# Fitting an antibody Fv to the helical face of POP5

This site on ribonuclease P/MRP protein subunit POP5 poses a problem of mixed chemistry. Its helices expose leucines, alanines and aromatic rings beside a glutamate, an arginine and several neutral polar groups. A binder has to cover the nonpolar surface while leaving the polar groups either partnered or in water.

All structures and binding outcomes here are computed, and none has been checked by experiment.

Target sequence: MVRIKERYLLVKILYPNELGNRSDLPDVVVINQPTTDQLNPAGILRAIRAEVANLFGDYGSGLIEGGNLGVKYFSQATSTFILRISRSSYRLVWAALTFMNSVPVKNGKPCVFRVVHQHVR

Starting Fv: VH: QVQLVQSGAEVKKPGASVKVSCKASGYTSLHNLNHWVRQAPGQGLEWMGYIFMLSGFTKYAQNFQDRVTMTRDTSISTAYMELSRLRSDDTAVYYCARLDLLLKTLALDYWGQGTTVTVSS VL: DIVMSQSPSSLSASVGDRVTITCKSSQSLYYDIKGKNNLAWYQQKPGKSPKLLIYWGSTRASGVPDRFSGSGSGTDFTLTISSLQPEDFATYYCQQNTGGSTFGQGTKLEIK

Backbone model:
Amino acid sequence: MVRIKERYLLVKILYPNELGNRSDLPDVVVINQPTTDQLNPAGILRAIRAEVANLFGDYGSGLIEGGNLGVKYFSQATSTFILRISRSSYRLVWAALTFMNSVPVKNGKPCVFRVVHQHVR
Amino acid sequence: QVQLVQSGAEVKKPGASVKVSCKASGYTSLHNLNHWVRQAPGQGLEWMGYIFMLSGFTKYAQNFQDRVTMTRDTSISTAYMELSRLRSDDTAVYYCARLDLLLKTLALDYWGQGTTVTVSS
Amino acid sequence: DIVMSQSPSSLSASVGDRVTITCKSSQSLYYDIKGKNNLAWYQQKPGKSPKLLIYWGSTRASGVPDRFSGSGSGTDFTLTISSLQPEDFATYYCQQNTGGSTFGQGTKLEIK
Repeated sequence: MVRIKERYLLVKILYPNELGNRSDLPDVVVINQPTTDQLNPAGILRAIRAEVANLFGDYGSGLIEGGNLGVKYFSQATSTFILRISRSSYRLVWAALTFMNSVPVKNGKPCVFRVVHQHVR
Repeated sequence: QVQLVQSGAEVKKPGASVKVSCKASGYTSLHNLNHWVRQAPGQGLEWMGYIFMLSGFTKYAQNFQDRVTMTRDTSISTAYMELSRLRSDDTAVYYCARLDLLLKTLALDYWGQGTTVTVSS
Repeated sequence: DIVMSQSPSSLSASVGDRVTITCKSSQSLYYDIKGKNNLAWYQQKPGKSPKLLIYWGSTRASGVPDRFSGSGSGTDFTLTISSLQPEDFATYYCQQNTGGSTFGQGTKLEIK
């Protein structure tokens, strides 16, 4: 059996720009709020691939094609998702997440994509 | 503050190589692209390539693909550009510049002071 | 590769004039994920490093006077200086940063 080295990134969508704007809610509720129901795994992948292509060009895009990047888990309610990425290219995906500044939907809120954990499998 | 400090001027003969350094201070993040741009006397800016400080991923301009090598040493926050097989039309000022992924500007916000490389027989 | 073409290559103008510099790209620079155009403008004075003026087509960098503005979309972009000052004597470059990078050939602004 060929051992395939992969990284799993646990990513949280955070809303830091809204902390000062929601005095009627505790800060922990505001920053950790659910994400929009317009977001889905396909939209996440499309946005990440677009950012990688924009930052690193065709060669970078090739490193994350097909089975080299996938969403293994997505929860709108907890604004959390898990990416499976090849070991050789996960830093490019991390850069894309760092560069992203809004939920990748029409009129998406400003946000931060924070990598909370990484796991080698 | 944020600074990019480059190594000193160099005089080289045709056929030699030059290695220019670019040391960053005033920030610690590796979520940035270190770009190299040169300017021959009386000429415009010519993009040479970049290195992603976190991963070492490089992208080179087509014109330099076979002669340029970009590396970095993250322990001292320093990027390097080496240009080989120098010829007289490589005489230029060589700049390093930062594209910071955290700022999300997709632009070169800080530039080094430039390194003059003179190639003469 | 995306080709960036600037015009004019040089111009002379007086203090107080409104000047415009144009930049055309061989491909659209519209980045639909951000809803913005991936284009920057730089100022370079003789003997100095370039300085960022405008990014995302029209956003002024920190500390840049409001007389500098960027406009346009797709393939056609303009840098405008609404009231030219003596310190604006410089060469101006447009730049795209999609995957790699390309600069325009520059526009030298001389003040008389």

HC and LC mark the binder's heavy and light chains, and residues without a prefix belong to POP5. Numbering runs sequentially along each chain, without an antibody scheme. Each step changes the reference, meaning the best design so far.

## Step 1: HC Leu101Val

HC Leu101, in CDR-H3, lies against Leu55, Ala95 and Phe99. With valine in its place, the complex is predicted to hold about as well as before.

The shorter side chain keeps Ala95 and Phe99 and trades Leu55 for Thr98, while HC His31 loses its hold on Thr98. Valine apparently preserves enough nonpolar cover. The reference retains leucine.

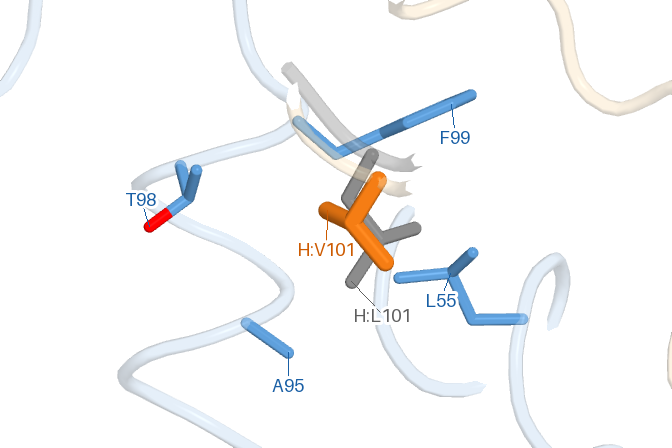
HC Leu101Val beside Leu55, Ala95, Thr98 and Phe99, with the old side chain gray, the new one orange and target residues blue. Here and below, any dashes link polar atoms that lie close in one sampled model; the text counts only contacts that most of the models share.

## Step 2: LC Ile33Leu

LC Ile33, in CDR-L1, rests on Ala50. The change to leucine is predicted to help binding, and it is carried forward.

Leucine reaches Glu51 as well as Ala50, although LC Tyr31 loses its hydrogen bonds to their backbone. Moving the branch point outward may let the same nonpolar bulk fit the helix better.

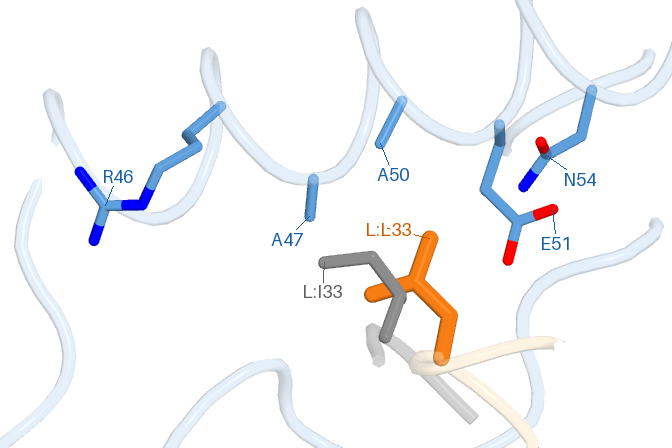
LC Ile33Leu with Ala47, Ala50, Glu51 and Asn54.

## Step 3: HC Phe57Leu

HC Phe57, in CDR-H2, spans Phe56, Tyr59, Gly60, Leu63 and Leu92. The leucine variant's predicted engagement with the target fades sharply.

The variant cannot be placed reliably on POP5, so its contacts are unknown. Losing a broad ring may leave this particular design with too little nonpolar packing. Phenylalanine stays.

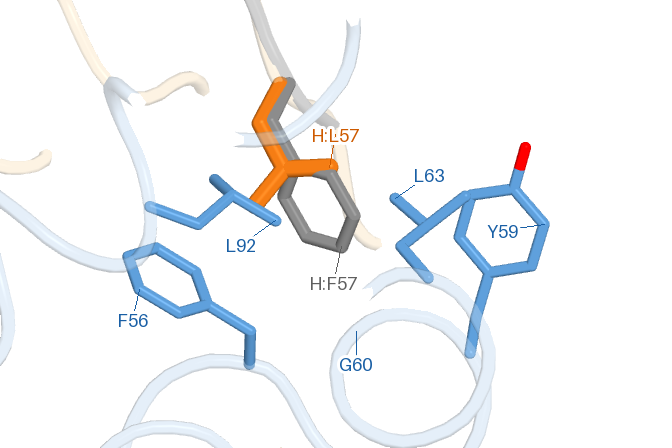
HC Phe57Leu, laid onto the reference pose, with Phe56, Tyr59, Gly60, Leu63 and Leu92.

## Step 4: LC Tyr31Leu

LC Tyr31, in CDR-L1, hydrogen-bonds to Glu51 and lies against Glu51, Asn54 and Phe99. Given leucine here, the variant is expected to roughly equal the reference in binding.

Leucine keeps only the Asn54 contact. New hydrogen bonds, from HC Lys104 to the Thr98 backbone and from LC Lys34 to Asn101, may offset the loss. The change is not kept.

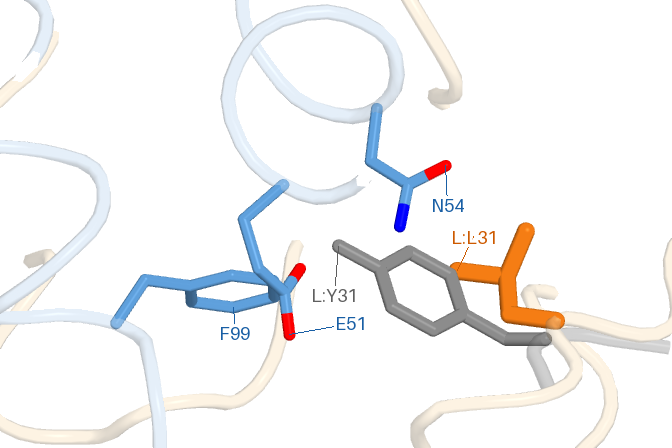
LC Tyr31Leu with Glu51, Asn54 and Phe99.

## Step 5: HC His31Asn

HC His31, in CDR-H1, sits against Trp94 and Thr98 and hydrogen-bonds to the latter. With asparagine, modelled binding comes out weaker than for the reference.

Asparagine only grazes Ala95 and Thr98. HC Leu101 also lets go of Ala95, and HC Leu102 of Thr98. The imidazole probably offers a combination of flat surface and hydrogen bonding that the smaller amide cannot match. Histidine stays.

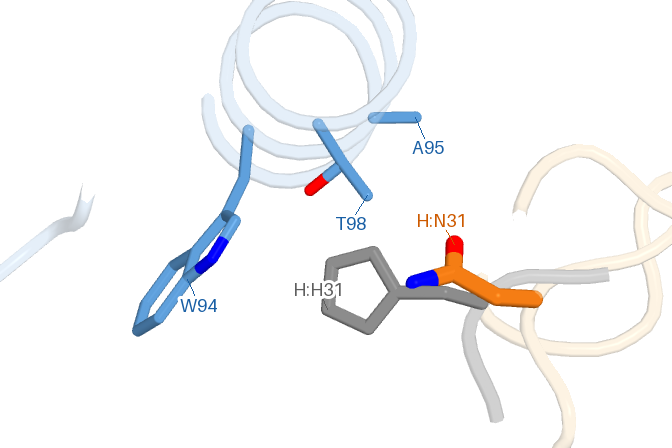
HC His31Asn with Trp94, Ala95 and Thr98.

## Step 6: LC Thr98Gln

LC Thr98, in CDR-L3, contacts Asn54. Owing to the change to glutamine, the predicted complex weakens.

Glutamine hardly reaches Asn54, and other contacts are unchanged. Compact, branched threonine may fit this spot better than a long, flexible amide, and it remains in the reference.

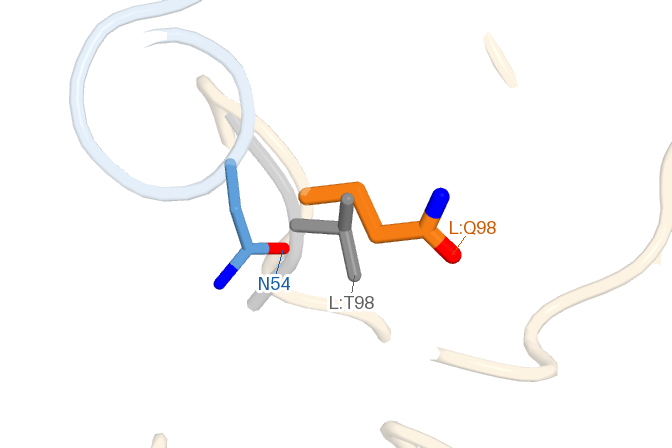
LC Thr98Gln with Asn54.

## Step 7: HC Leu33Phe

HC Leu33, in CDR-H1, makes only glancing contact with Phe56. The change to phenylalanine helps computed binding and joins the reference.

The ring settles against Leu55 and Phe56, plausibly filling space that leucine leaves open. HC Leu54 gains Trp94, and HC Lys104 bonds to the Thr98 backbone. In exchange, HC Tyr50 loses Phe56, and HC Phe52 loses Arg91 and Leu92.

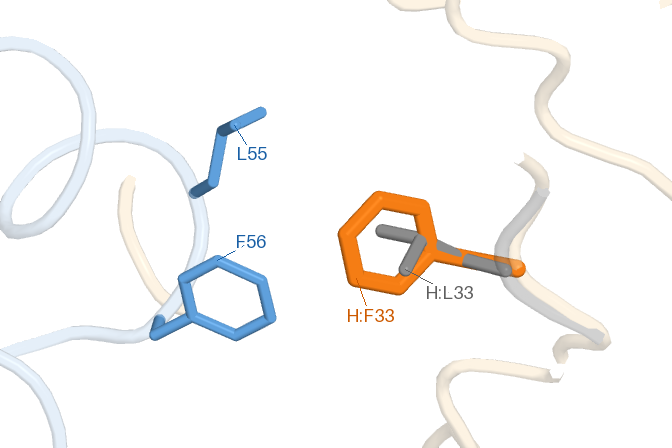
HC Leu33Phe with Leu55 and Phe56.

## Step 8: LC Gly99Gln

LC Gly99, in CDR-L3, forms a backbone-to-backbone hydrogen bond with Asn54. The glutamine variant's engagement is predicted to remain steady.

That bond disappears, and glutamine merely brushes Ala53 and Gly57. LC Tyr31 gains Phe99, while some heavy-chain packing is lost. The contacts do not clearly explain the even result. Glycine is retained.

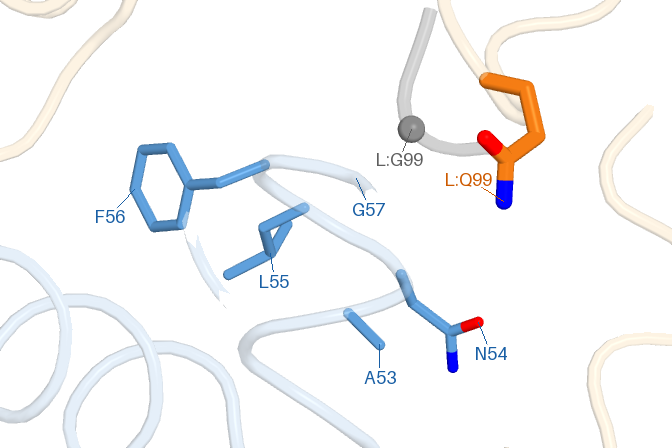
LC Gly99Gln with the target stretch from Ala53 to Gly57.

## Step 9: HC Phe57Leu

In the present reference, HC Phe57 covers Phe56, Tyr59, Gly60 and Leu92. Given leucine, the variant is expected to bind about as well as the reference.

Leucine holds Phe56, Tyr59 and Leu92, although HC Phe33 and HC Tyr50 lose their contacts with Leu55. The only sequence difference from the step 3 variant is HC Phe33, whose ring also meets Phe56. It may supply enough packing to make the ring at HC 57 dispensable. The reference is unchanged.

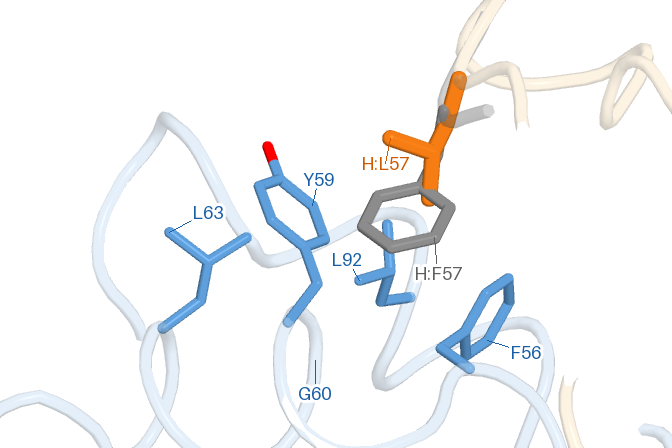
HC Phe57Leu with Phe56, Tyr59, Gly60, Leu63 and Leu92.

## Step 10: HC Leu106Gly

HC Leu106, in CDR-H3, leans on Phe99. With glycine, predicted binding comes out stronger than for the reference, and the change is adopted.

Glycine scarcely contacts Phe99, but HC Leu101 gains Thr98, LC Tyr31 bonds to the Glu51 backbone, and LC Asn38 bonds to Asn54. HC Leu54 loses Trp94. Less bulk or a freer backbone may let the neighboring loops seat better.

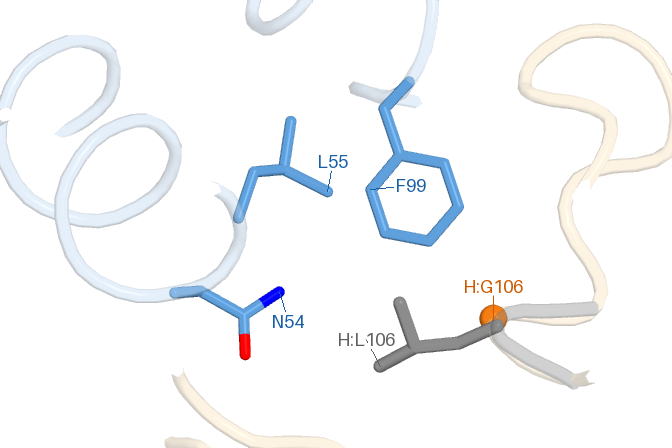
HC Leu106Gly with Asn54, Leu55 and Phe99.

## Step 11: HC Phe52Leu

HC Phe52, in CDR-H2, touches Phe56 and Ala95. After the change to leucine, the modelled complex stays about as stable as before.

Leucine keeps the same partners, and HC Leu54 regains Trp94. This suggests that nonpolar bulk matters more here than aromaticity. The reference keeps phenylalanine.

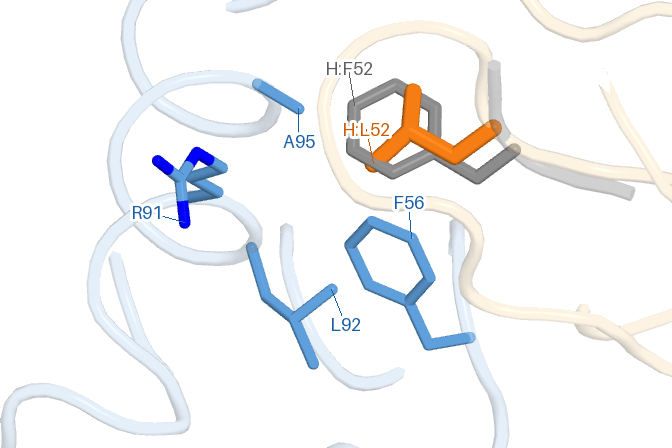
HC Phe52Leu with Phe56, Arg91, Leu92 and Ala95.

## Step 12: HC Ser55Arg

HC Ser55, in CDR-H2, sits against Arg91. The change to arginine is predicted to hurt binding severely.

No dependable bound arrangement emerges, so there are no new contacts to read. A long, positive side chain beside Arg91 probably brings crowding, charge repulsion or both. Serine stays.

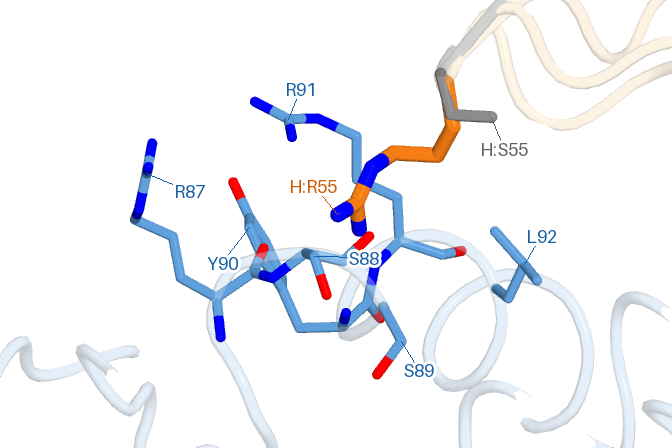
HC Ser55Arg, laid onto the reference pose, with the target stretch from Arg87 to Leu92.

## Step 13: HC Leu101Lys

HC Leu101 now contacts Leu55, Ala95, Thr98 and Phe99. The lysine variant's engagement is expected to fall steeply.

Lysine only skims Thr98. HC His31 and HC Leu102 lose their packing against that residue, and HC Phe57 loses Leu92. Since valine is tolerated in step 1, the likely cause is the cost of burying a charge on a largely nonpolar patch. Leucine is retained.

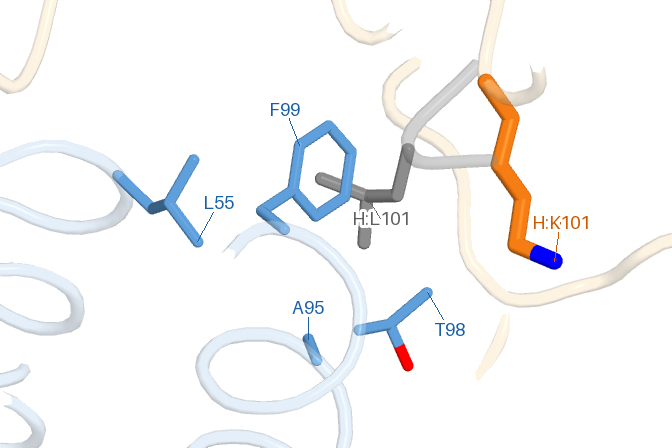
HC Leu101Lys with Leu55, Ala95, Thr98 and Phe99.

## Step 14: HC Phe33Leu

HC Phe33 lies against Leu55 and Phe56, and this change restores the starting residue. Given leucine, the variant is expected to roughly match the reference in binding.

Leucine makes only faint contact with either partner, but HC Tyr50 recovers Phe56, and HC Phe52 recovers Arg91 and Leu92. The ring's advantage in step 7 thus seems to depend on context, fading once HC Gly106 is present. Phenylalanine stays.

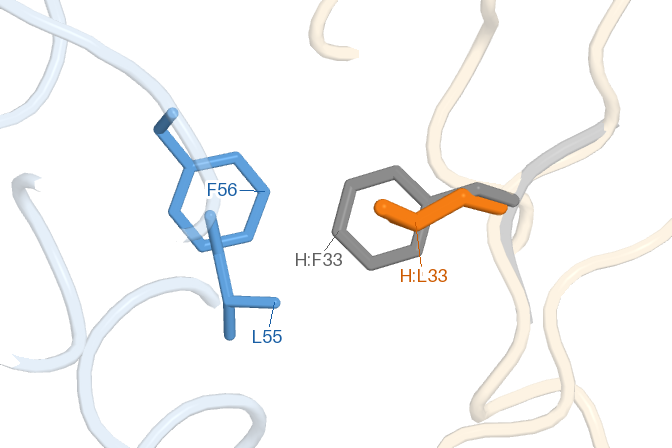
HC Phe33Leu with Leu55 and Phe56.

## The resulting design: LC Ile33Leu/HC Leu33Phe/HC Leu106Gly

The best design overall is the reference set in step 10. It is predicted to bind far better than the start, and its interface is modelled with confidence.

Final Fv: VH: QVQLVQSGAEVKKPGASVKVSCKASGYTSLHNFNHWVRQAPGQGLEWMGYIFMLSGFTKYAQNFQDRVTMTRDTSISTAYMELSRLRSDDTAVYYCARLDLLLKTGALDYWGQGTTVTVSS VL: DIVMSQSPSSLSASVGDRVTITCKSSQSLYYDLKGKNNLAWYQQKPGKSPKLLIYWGSTRASGVPDRFSGSGSGTDFTLTISSLQPEDFATYYCQQNTGGSTFGQGTKLEIK

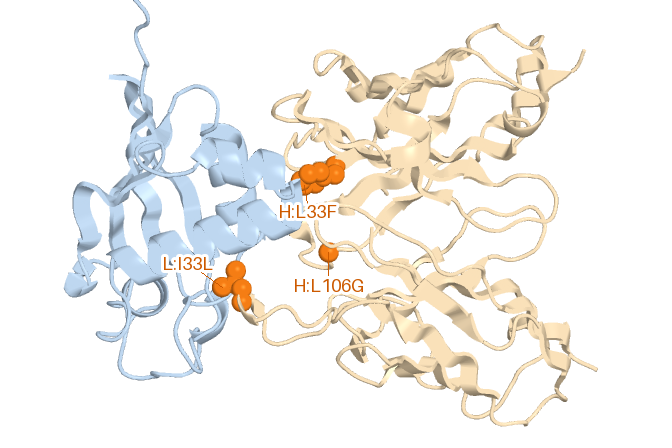
The whole final complex, with POP5 pale blue, the binder pale orange and side chains that differ from the start as orange spheres.

## What POP5 asks of a binder

The predictions favor nonpolar heavy-chain cover over Leu55, Phe56, Leu92, Ala95 and Phe99. HC 101 calls for an aliphatic residue, leucine or valine. HC 33, 52 and 57 surround Phe56 with phenylalanines. Each accepts leucine in some setting, but that tolerance should not be assumed to add up.

Around this core, the models prefer histidine at HC 31 against Trp94 and Thr98, threonine at LC 98 near Asn54, leucine at LC 33 beside Glu51, and glycine over leucine at HC 106. LC 31 accepts tyrosine or leucine, and LC 99 glycine or glutamine. The final model also has a salt bridge from LC Lys34 to Glu51, along with hydrogen bonds from LC Asn38 to Asn54 and from HC Tyr50 and HC Lys104 to the target backbone, though no step tests those residues.

The predictions weigh most heavily against lysine at HC 101, arginine in place of the small HC Ser55 beside Arg91, and leucine at both HC 33 and HC 57, a pairing tried only alongside HC Leu106. Because the same change can fare differently as its neighbors change, each is best reassessed in the design that will carry it.